# Side-chain swaps in a minibinder against dihydroneopterin aldolase

The target was dihydroneopterin aldolase from Paraburkholderia.

Target sequence: MNVIDKNVLERPHLAASEMDVIFIEGFEGDTVIGIDPDELTTPQPVRIDLWAGVPHSHACDTDRIFDTIDYSKVHTALESLLATHKLQLLEALAETIAQMLLVDFGAHWVRVSLAKPRKFANVKAVGVTIERTVRWP

Starting binder: MNEKVIEYVLFILDAALFQMEALLKSLEKASSKEEKRKARERFERNMKRYLRELKDFLEREAKQ

The two are predicted to dock like this:
């Protein structure tokens, strides 16, 4: 019998191999984002990559939508968000996407990467990557 | 008790409590009946999934 470690009882995280993860990679859209004068009113391209995980559910046994996150609905929500948000900071937009996945889609863990391609001529992209998990304080 | 079992139960309970807090915040912010209805539907869907998965997990563990 293993001795229970205090750290096991405080806030364990499931390893990646213990989650089913859906992803959208390379979503491209235009949105008004940023605080520079040339960004305030003109849509610019952004790239979104996201991953959303739920605990491994023996998904091979059920073939049901409620056992996983519906990436088609996530895609639609992303398009709507880019069209309707009133945010200025990439970080705030990334946080909004993360909370959408956690709250609306029931993800247990999310990673969101949001980038402005070619913001500077000599740079491929600048952006932010965040990770969030459901945690009860 | 098996530490993997404890870890899984705690993980599901954290998600459930997060959804309860999210529901309460959504209802406080909601400005219409439709917004409240959508918040309750999201909560019900997600909570049912979590509780069903937890129940199924514990039933499998009880057989061992």
């Amino acid at each position: 019998m293993n001795v229970i470690d205090k750290n096991v009882l405080e806030r364990p995280h499931l390893a990646a191999s213990e989650m089913d993860v859906i992803f959208i990679e390379g979503f491209e859209g235009d949105t008004v984002i940023g605080i520079d004068p040339d960004e305030l009113t003109t849509p610019q391209p952004v790239r979104i990559d996201l991953w959303a995980g739920v605990p491994h559910s023996h998904a091979c046994d059920t073939d049901r939508i409620f056992d996983t996150i519906d990436y088609s609905k996530v895609h639609t929500a992303l398009e709507s968000l880019l069209a309707t948000h009133k945010l200025q900071l990439l970080e705030a937009l990334a946080e909004t996407i993360a909370q959408m996945l956690l709250v609306d889609f029931g993800a247990h863990w999310v990673r969101v990467s949001l980038a402005k391609p070619r913001k500077f001529a000599n740079v491929k992209a600048v952006g932010v990557t965040i990770e969030r998990t459901v945690r009860w304080p | 008790m098996n530490e993997k079992v404890i870890e899984y139960v705690l993980f599901i309970l954290d998600a459930a409590l997060f959804q309860m807090e999210a529901l309460l915040k959504s209802l406080e912010k909601a400005s219409s009946k439709e917004e409240k209805r959508k918040a309750r539907e999201r909560f019900e869907r997600n909570m049912k999934r979590y509780l069903r998965e937890l129940k199924d997990f514990l039933e499998r563990e009880a057989k061992q």

All structures and binding effects described here were computed, not measured.

## 1. Positions 11 and 15

Methionines in place of Phe11 and Ala15, in the starting binder's first helix, shifted predicted binding favorably. Met11 kept contact with the target's Pro55 and His108 but lost Leu14, while Met15 reached Pro55 as well as His108. Flexible, nonpolar chains plausibly fitted these rings well. This design became the reference, the basis for further swaps.

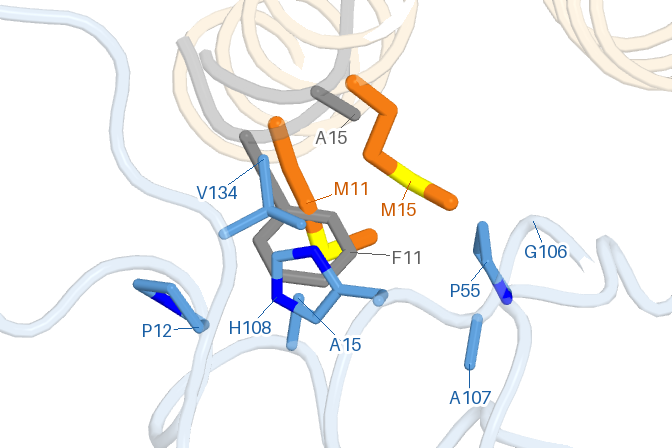
Methionines at binder positions 11 and 15 near the target's Pro55 and His108, with old side chains gray, new ones orange and target residues blue. Throughout, dashed lines are the polar contacts of just the one model drawn; the discussion ignores those that don't recur across predictions.

## 2. Positions 18, 49 and 56

With isoleucine in place of Phe18 and leucines in place of Arg49 and Asp56, the predicted interaction was weakened. No reliable binding geometry emerged. Phe18 had rested on the target's Leu102, Val103 and Val134, and Arg49 had hydrogen-bonded to its backbone at Phe105 and Gly106, so either loss could have mattered.

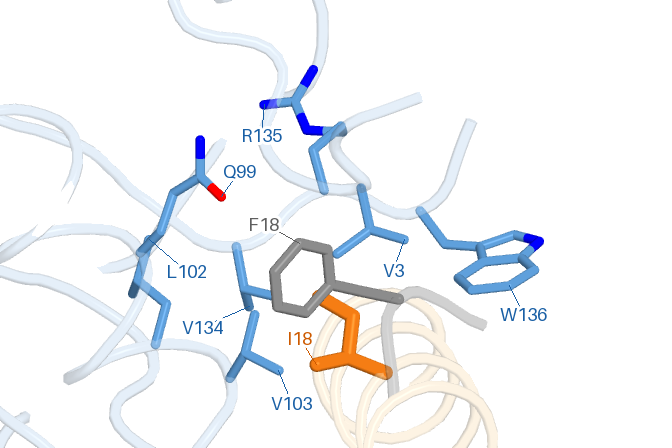
Isoleucine at binder position 18, with the target's Leu102, Val103 and Val134.

## 3. Positions 14, 49 and 52

Following swaps to tryptophan in place of both Asp14 and Arg52, and asparagine in place of Arg49, the modelled complex was less stable. The tryptophans lay against the target's Trp136 and Phe66, but the salt bridge to its Arg11 and both backbone bonds from position 49 disappeared. Aromatic bulk apparently did not compensate.

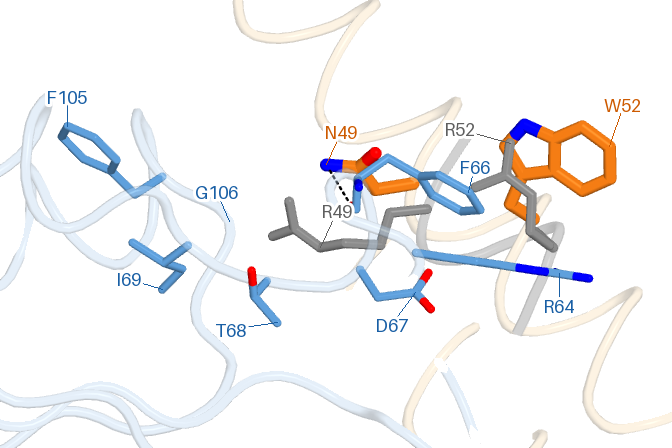
Binder Asn49 and Trp52 near the target's Phe66, Asp67 and Gly106.

## 4. Positions 18 and 19

For leucine in place of Phe18 and arginine in place of Gln19, the computed verdict was unfavorable. Arg19 preserved the backbone bonds to the target's Leu102 and Val103, but the smaller Leu18 no longer reached Leu102. The binder also shifted, weakening the case for any single cause.

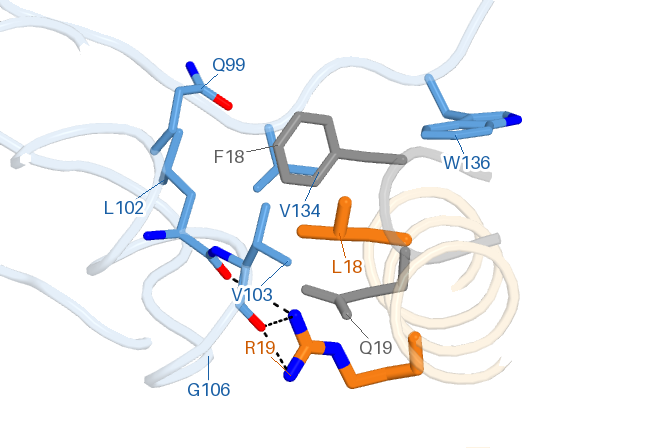
Binder Leu18 and Arg19 beside the target's Leu102, Val103 and Val134.

## 5. Positions 18 and 46

Tyrosine in place of Phe18 and alanine in place of Asn46, introduced into the reference, shifted predicted binding unfavorably. The binder could not be placed with confidence. Alanine cannot reproduce Asn46's hydrogen bond to the target's Val103 backbone, but this design alone did not separate the swaps.

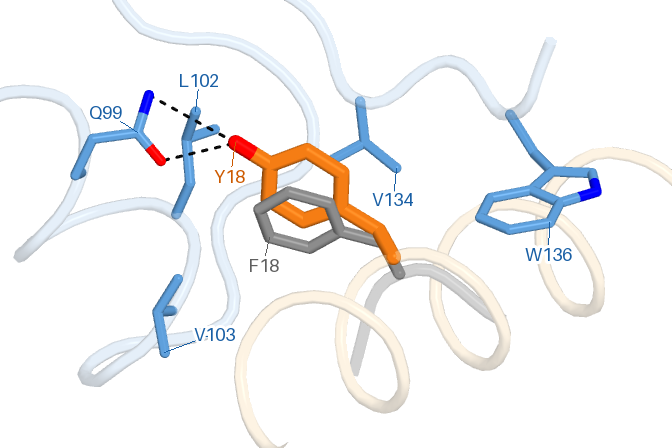
Tyrosine at binder position 18, with the target's Gln99, Leu102 and Val103.

## 6. Positions 8, 52 and 60

With valine in place of Tyr8, glutamine in place of Arg52 and methionine in place of Arg60, the predicted interaction was roughly preserved. The binder moved: position 8 traded the target's Pro55 and Ser57 for Glu18 and Phe66, and Met60 met its Asp61 and Ile65. New packing may have offset lost hydrogen bonds. The reference was retained.

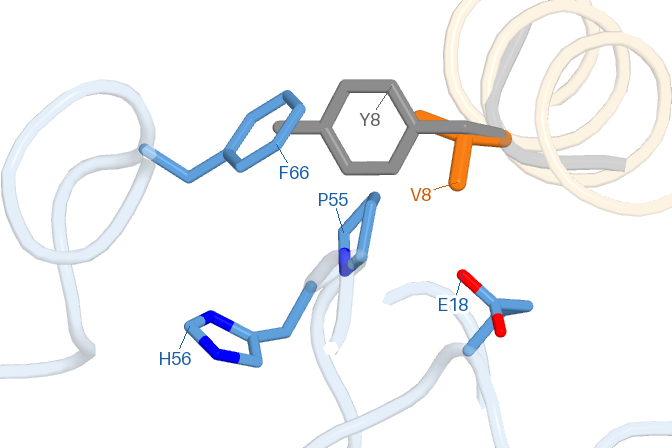
Valine at binder position 8 near the target's Glu18 and Phe66, with the old binder overlaid on the new pose.

## 7. Position 18

Following the single swap of tyrosine in place of Phe18, the modelled complex was more stable. The ring kept its packing on the target's Leu102, Val103 and Val134, while the hydroxyl added a hydrogen bond to Gln99, a likely source of the gain. This implicated Ala46 in the result of design 5. The Tyr18 design became the reference.

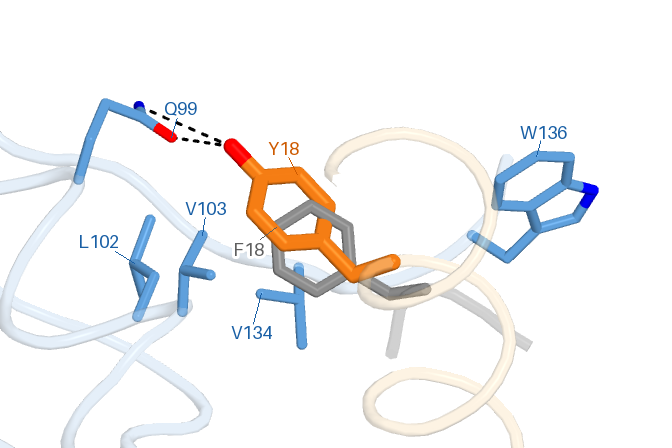
Binder Tyr18 among the target's Gln99, Leu102, Val103 and Val134.

## 8. Position 4

For glutamate in place of Lys4, the computed verdict was neutral. Lysine had only grazed the target's Glu18, whereas glutamate contacted His58 and bonded to its backbone. This end of the first helix seemed to contribute little, and the swap was not kept.

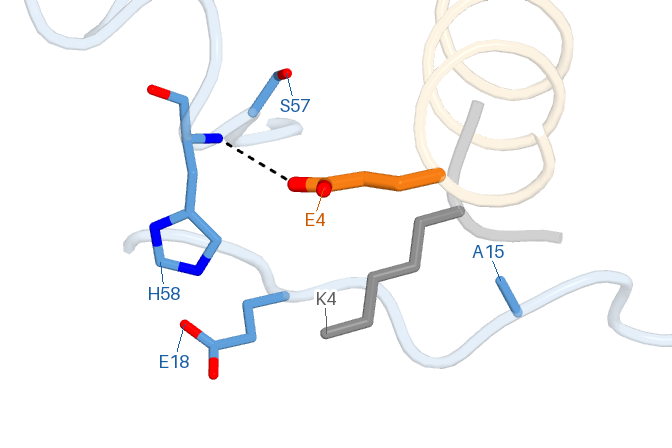
Glutamate at binder position 4 near the target's Glu18 and His58.

## 9. Positions 53 and 61

Glutamines in place of Glu53 and Glu61, in the reference's second helix, shifted predicted binding unfavorably. Position 53 exchanged a salt bridge with the target's Arg64 and packing on Phe66 for a backbone bond to Pro55, and the binder moved. Position 61 had no persistent contact either way, which pointed tentatively to position 53.

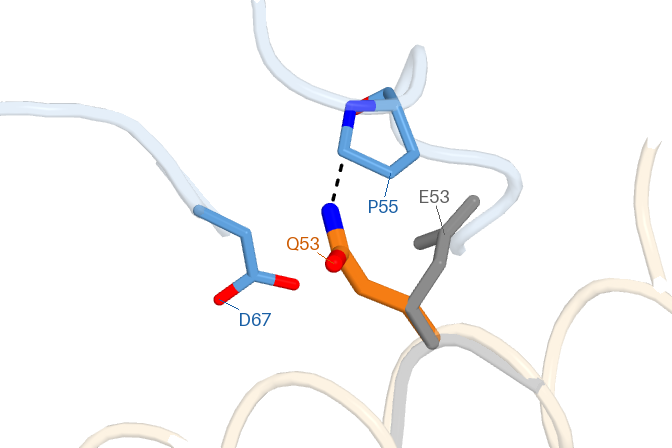
Binder Gln53 with the target's Pro55 and Asp67, the old binder overlaid on the new pose.

## 10. Positions 15, 53 and 57

With valine in place of Met15, aspartate in place of Glu53 and leucine in place of Phe57, the predicted interaction was greatly weakened. Val15 kept the target's His108 but lost Pro55 and Gly106, probably for lack of reach. Asp53 still paired with the target's Arg64 but sat near its like-charged Asp67, and Leu57 made only glancing contacts.

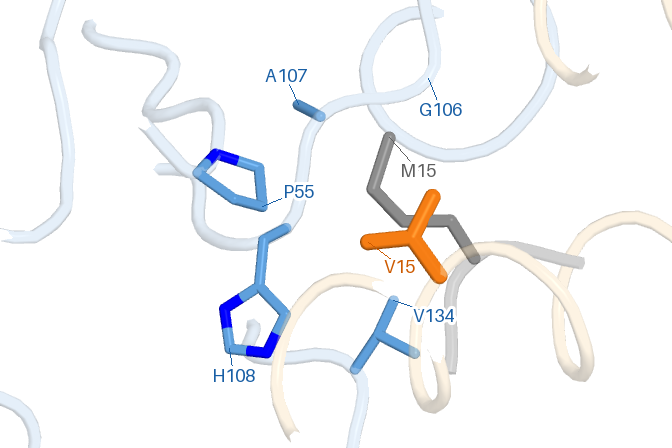
Valine at binder position 15, with the target's Pro55, Gly106 and His108.

## 11. Positions 20, 51 and 53

Following swaps to leucine in place of Met20, glutamate in place of Leu51 and aspartate in place of Glu53, the modelled complex was more stable. None of the new residues touched the target consistently, and the bridge to its Arg64 vanished, so their contacts did not explain the gain. The binder shifted, bringing its Gln19 and Arg42 against the target's Val103 and Asp104, respectively. All three swaps were carried forward.

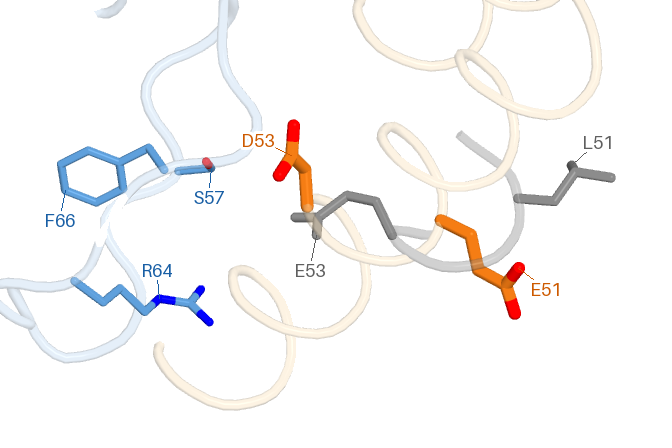
Binder Asp53 and Glu51, with the target's Ser57, Arg64 and Phe66.

## 12. Positions 50, 57 and 61

For phenylalanine in place of Tyr50, tyrosine in place of Phe57 and lysine in place of Glu61, the computed verdict was favorable. Phe50 packed against the target's Gly106 instead of hydrogen-bonding to it, and the binder's Met11 regained the target's Leu14. Tyr57 and Lys61 made no lasting contact, leaving the cause uncertain. This design became the reference.

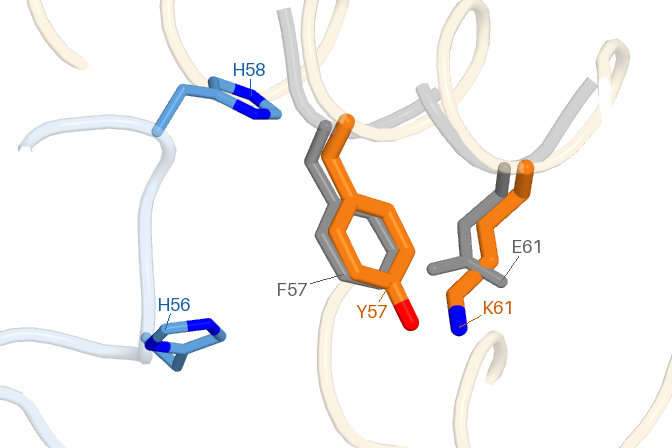
Binder Tyr57 and Lys61, with the target's His56 and His58.

## 13. Positions 14, 46 and 52

Threonine in place of Asp14, glutamine in place of Asn46 and glutamate in place of Arg52, introduced into the reference, shifted predicted binding very unfavorably. Asp14 had formed a salt bridge with the target's Arg11 and hydrogen bonds with His108 and the Trp136 backbone; threonine merely touched Val134. Glu52 lost the bridge to the target's Asp67, and Gln46 bonded to its Asp104 backbone instead of Val103. Each change could have contributed.

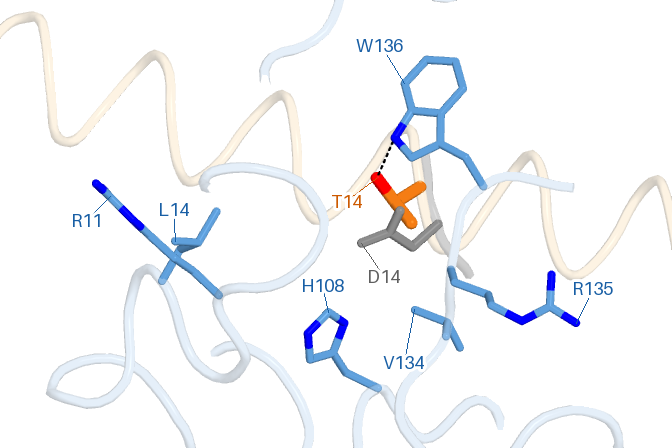
Threonine at binder position 14, with the target's Arg11, His108 and Val134.

## 14. Positions 14, 18 and 56

With glutamate in place of Asp14, methionine in place of Tyr18 and threonine in place of Asp56, the predicted interaction was greatly weakened. Glu14 kept the charge but not the polar bonds, suggesting that length mattered. Met18 retained the nonpolar packing without the bond to the target's Gln99, while Thr56 still touched its His58.

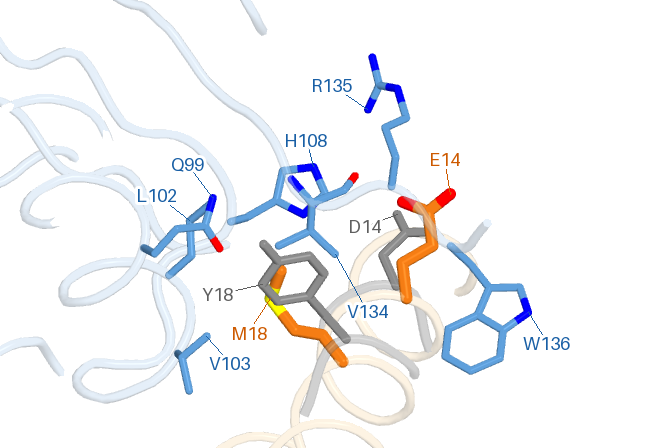
Binder Met18 and Glu14 near the target's Gln99, Val103 and His108.

## 15. Position 11

Following the return to phenylalanine in place of Met11, the modelled complex was far less stable. The ring contacted the target's Met19, Pro55 and His108 but not Leu14, and the binder's Asp14 lost its bond to the target's Trp136 backbone. A rigid ring may have fitted poorly here and disturbed that neighbor.

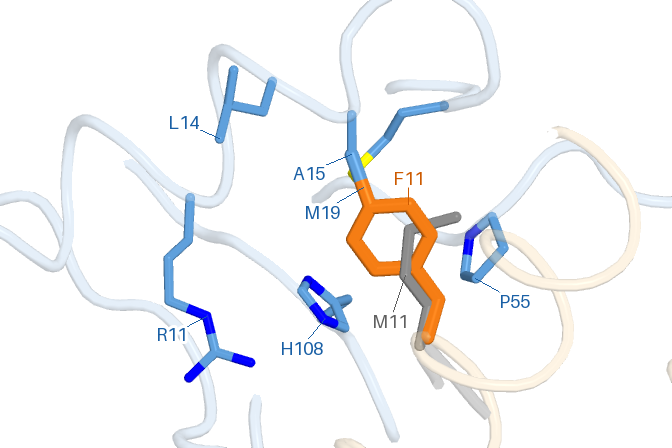
Phenylalanine at binder position 11 among the target's Leu14, Met19, Pro55 and His108.

## 16. Positions 10, 14 and 42

For valine in place of Leu10 and asparagines in place of Asp14 and Arg42, the computed verdict was strongly unfavorable. Val10 lost the target's Arg11, and Asn42 replaced a salt bridge to Asp104 with a backbone bond to Val103. Asn14, similar to aspartate in size but uncharged, kept only faint contacts. Losing two ion pairs probably contributed.

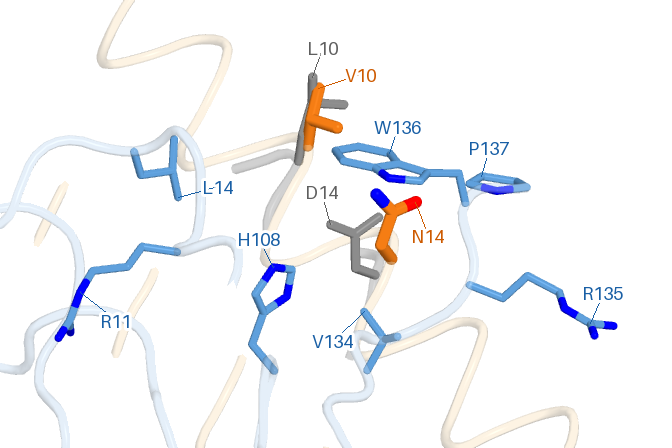
Binder Asn14 and Val10 near the target's Arg11, His108 and Trp136.

## 17. Positions 10, 17 and 42

Phenylalanine in place of Leu10, proline in place of Leu17 and methionine in place of Arg42, introduced into the reference, shifted predicted binding very unfavorably. No dependable pose was obtained. Proline may have distorted the first helix where Leu17 had met the target's Trp136, and methionine could not form the salt bridge to its Asp104.

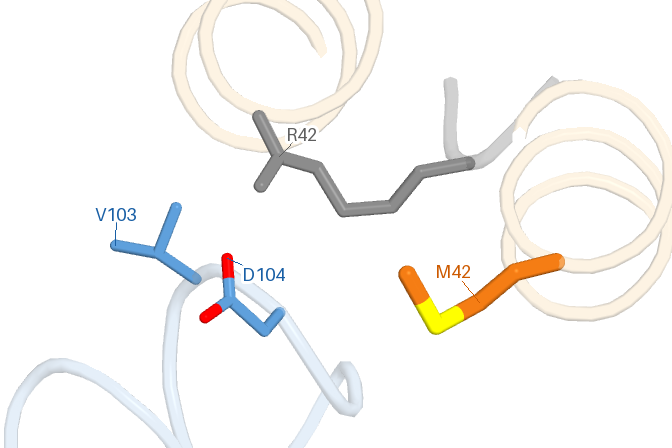
Methionine at binder position 42, with the target's Val103 and Asp104.

## 18. Positions 8, 19 and 46

With tryptophan in place of Tyr8, valine in place of Gln19 and leucine in place of Asn46, the predicted interaction was greatly weakened. The binder's position was again uncertain. Nonpolar side chains at 19 and 46 could not bond to the target's backbone at Leu102 and Val103, and the effect of a larger ring beside its Pro55 was unresolved.

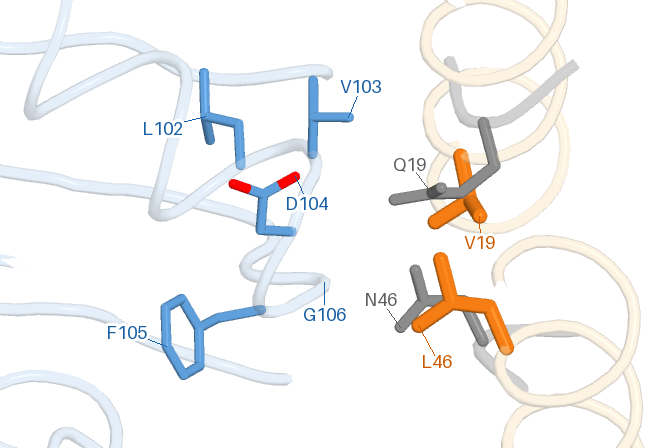
Binder Leu46 and Val19 near the target's Leu102 and Val103, with the variant overlaid on the earlier pose.

## What the predictions favor

Design 12 was the best overall, with a confidently modelled interface and far better predicted binding than the start. It carried Met11, Met15, Tyr18, Leu20, Phe50, Glu51, Asp53, Tyr57 and Lys61.

Final binder: MNEKVIEYVLMILDMALYQLEALLKSLEKASSKEEKRKARERFERNMKRFERDLKDYLERKAKQ

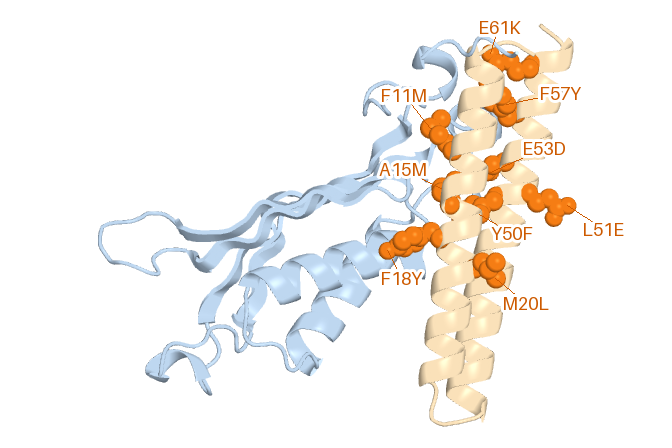
The final complex, with the target pale blue, the binder pale orange and side chains that differ from the start as orange spheres.

On the binder's first helix, the predictions favor flexible methionines at 11 and 15 against the target's Pro55 and His108, and tyrosine at 18 to cover its nonpolar patch while bonding to Gln99. They also favor a short acid at 14, facing the target's Arg11 and His108, although Asp14 was never swapped alone.

The target's exposed backbone from Leu102 to Gly106 appears to need hydrogen-bond donors, supplied by the binder's Gln19, Asn46 and Arg49. Binder arginines at 42 and 52 complement the target's Asp104 and Asp67.

The clearest swap to avoid is phenylalanine at binder position 11. On evidence from combined swaps, the predictions also disfavor replacing Asp14, shortening Met15, removing the ring at 18, putting proline in the first helix, and placing nonpolar residues at 19, 46 or 49.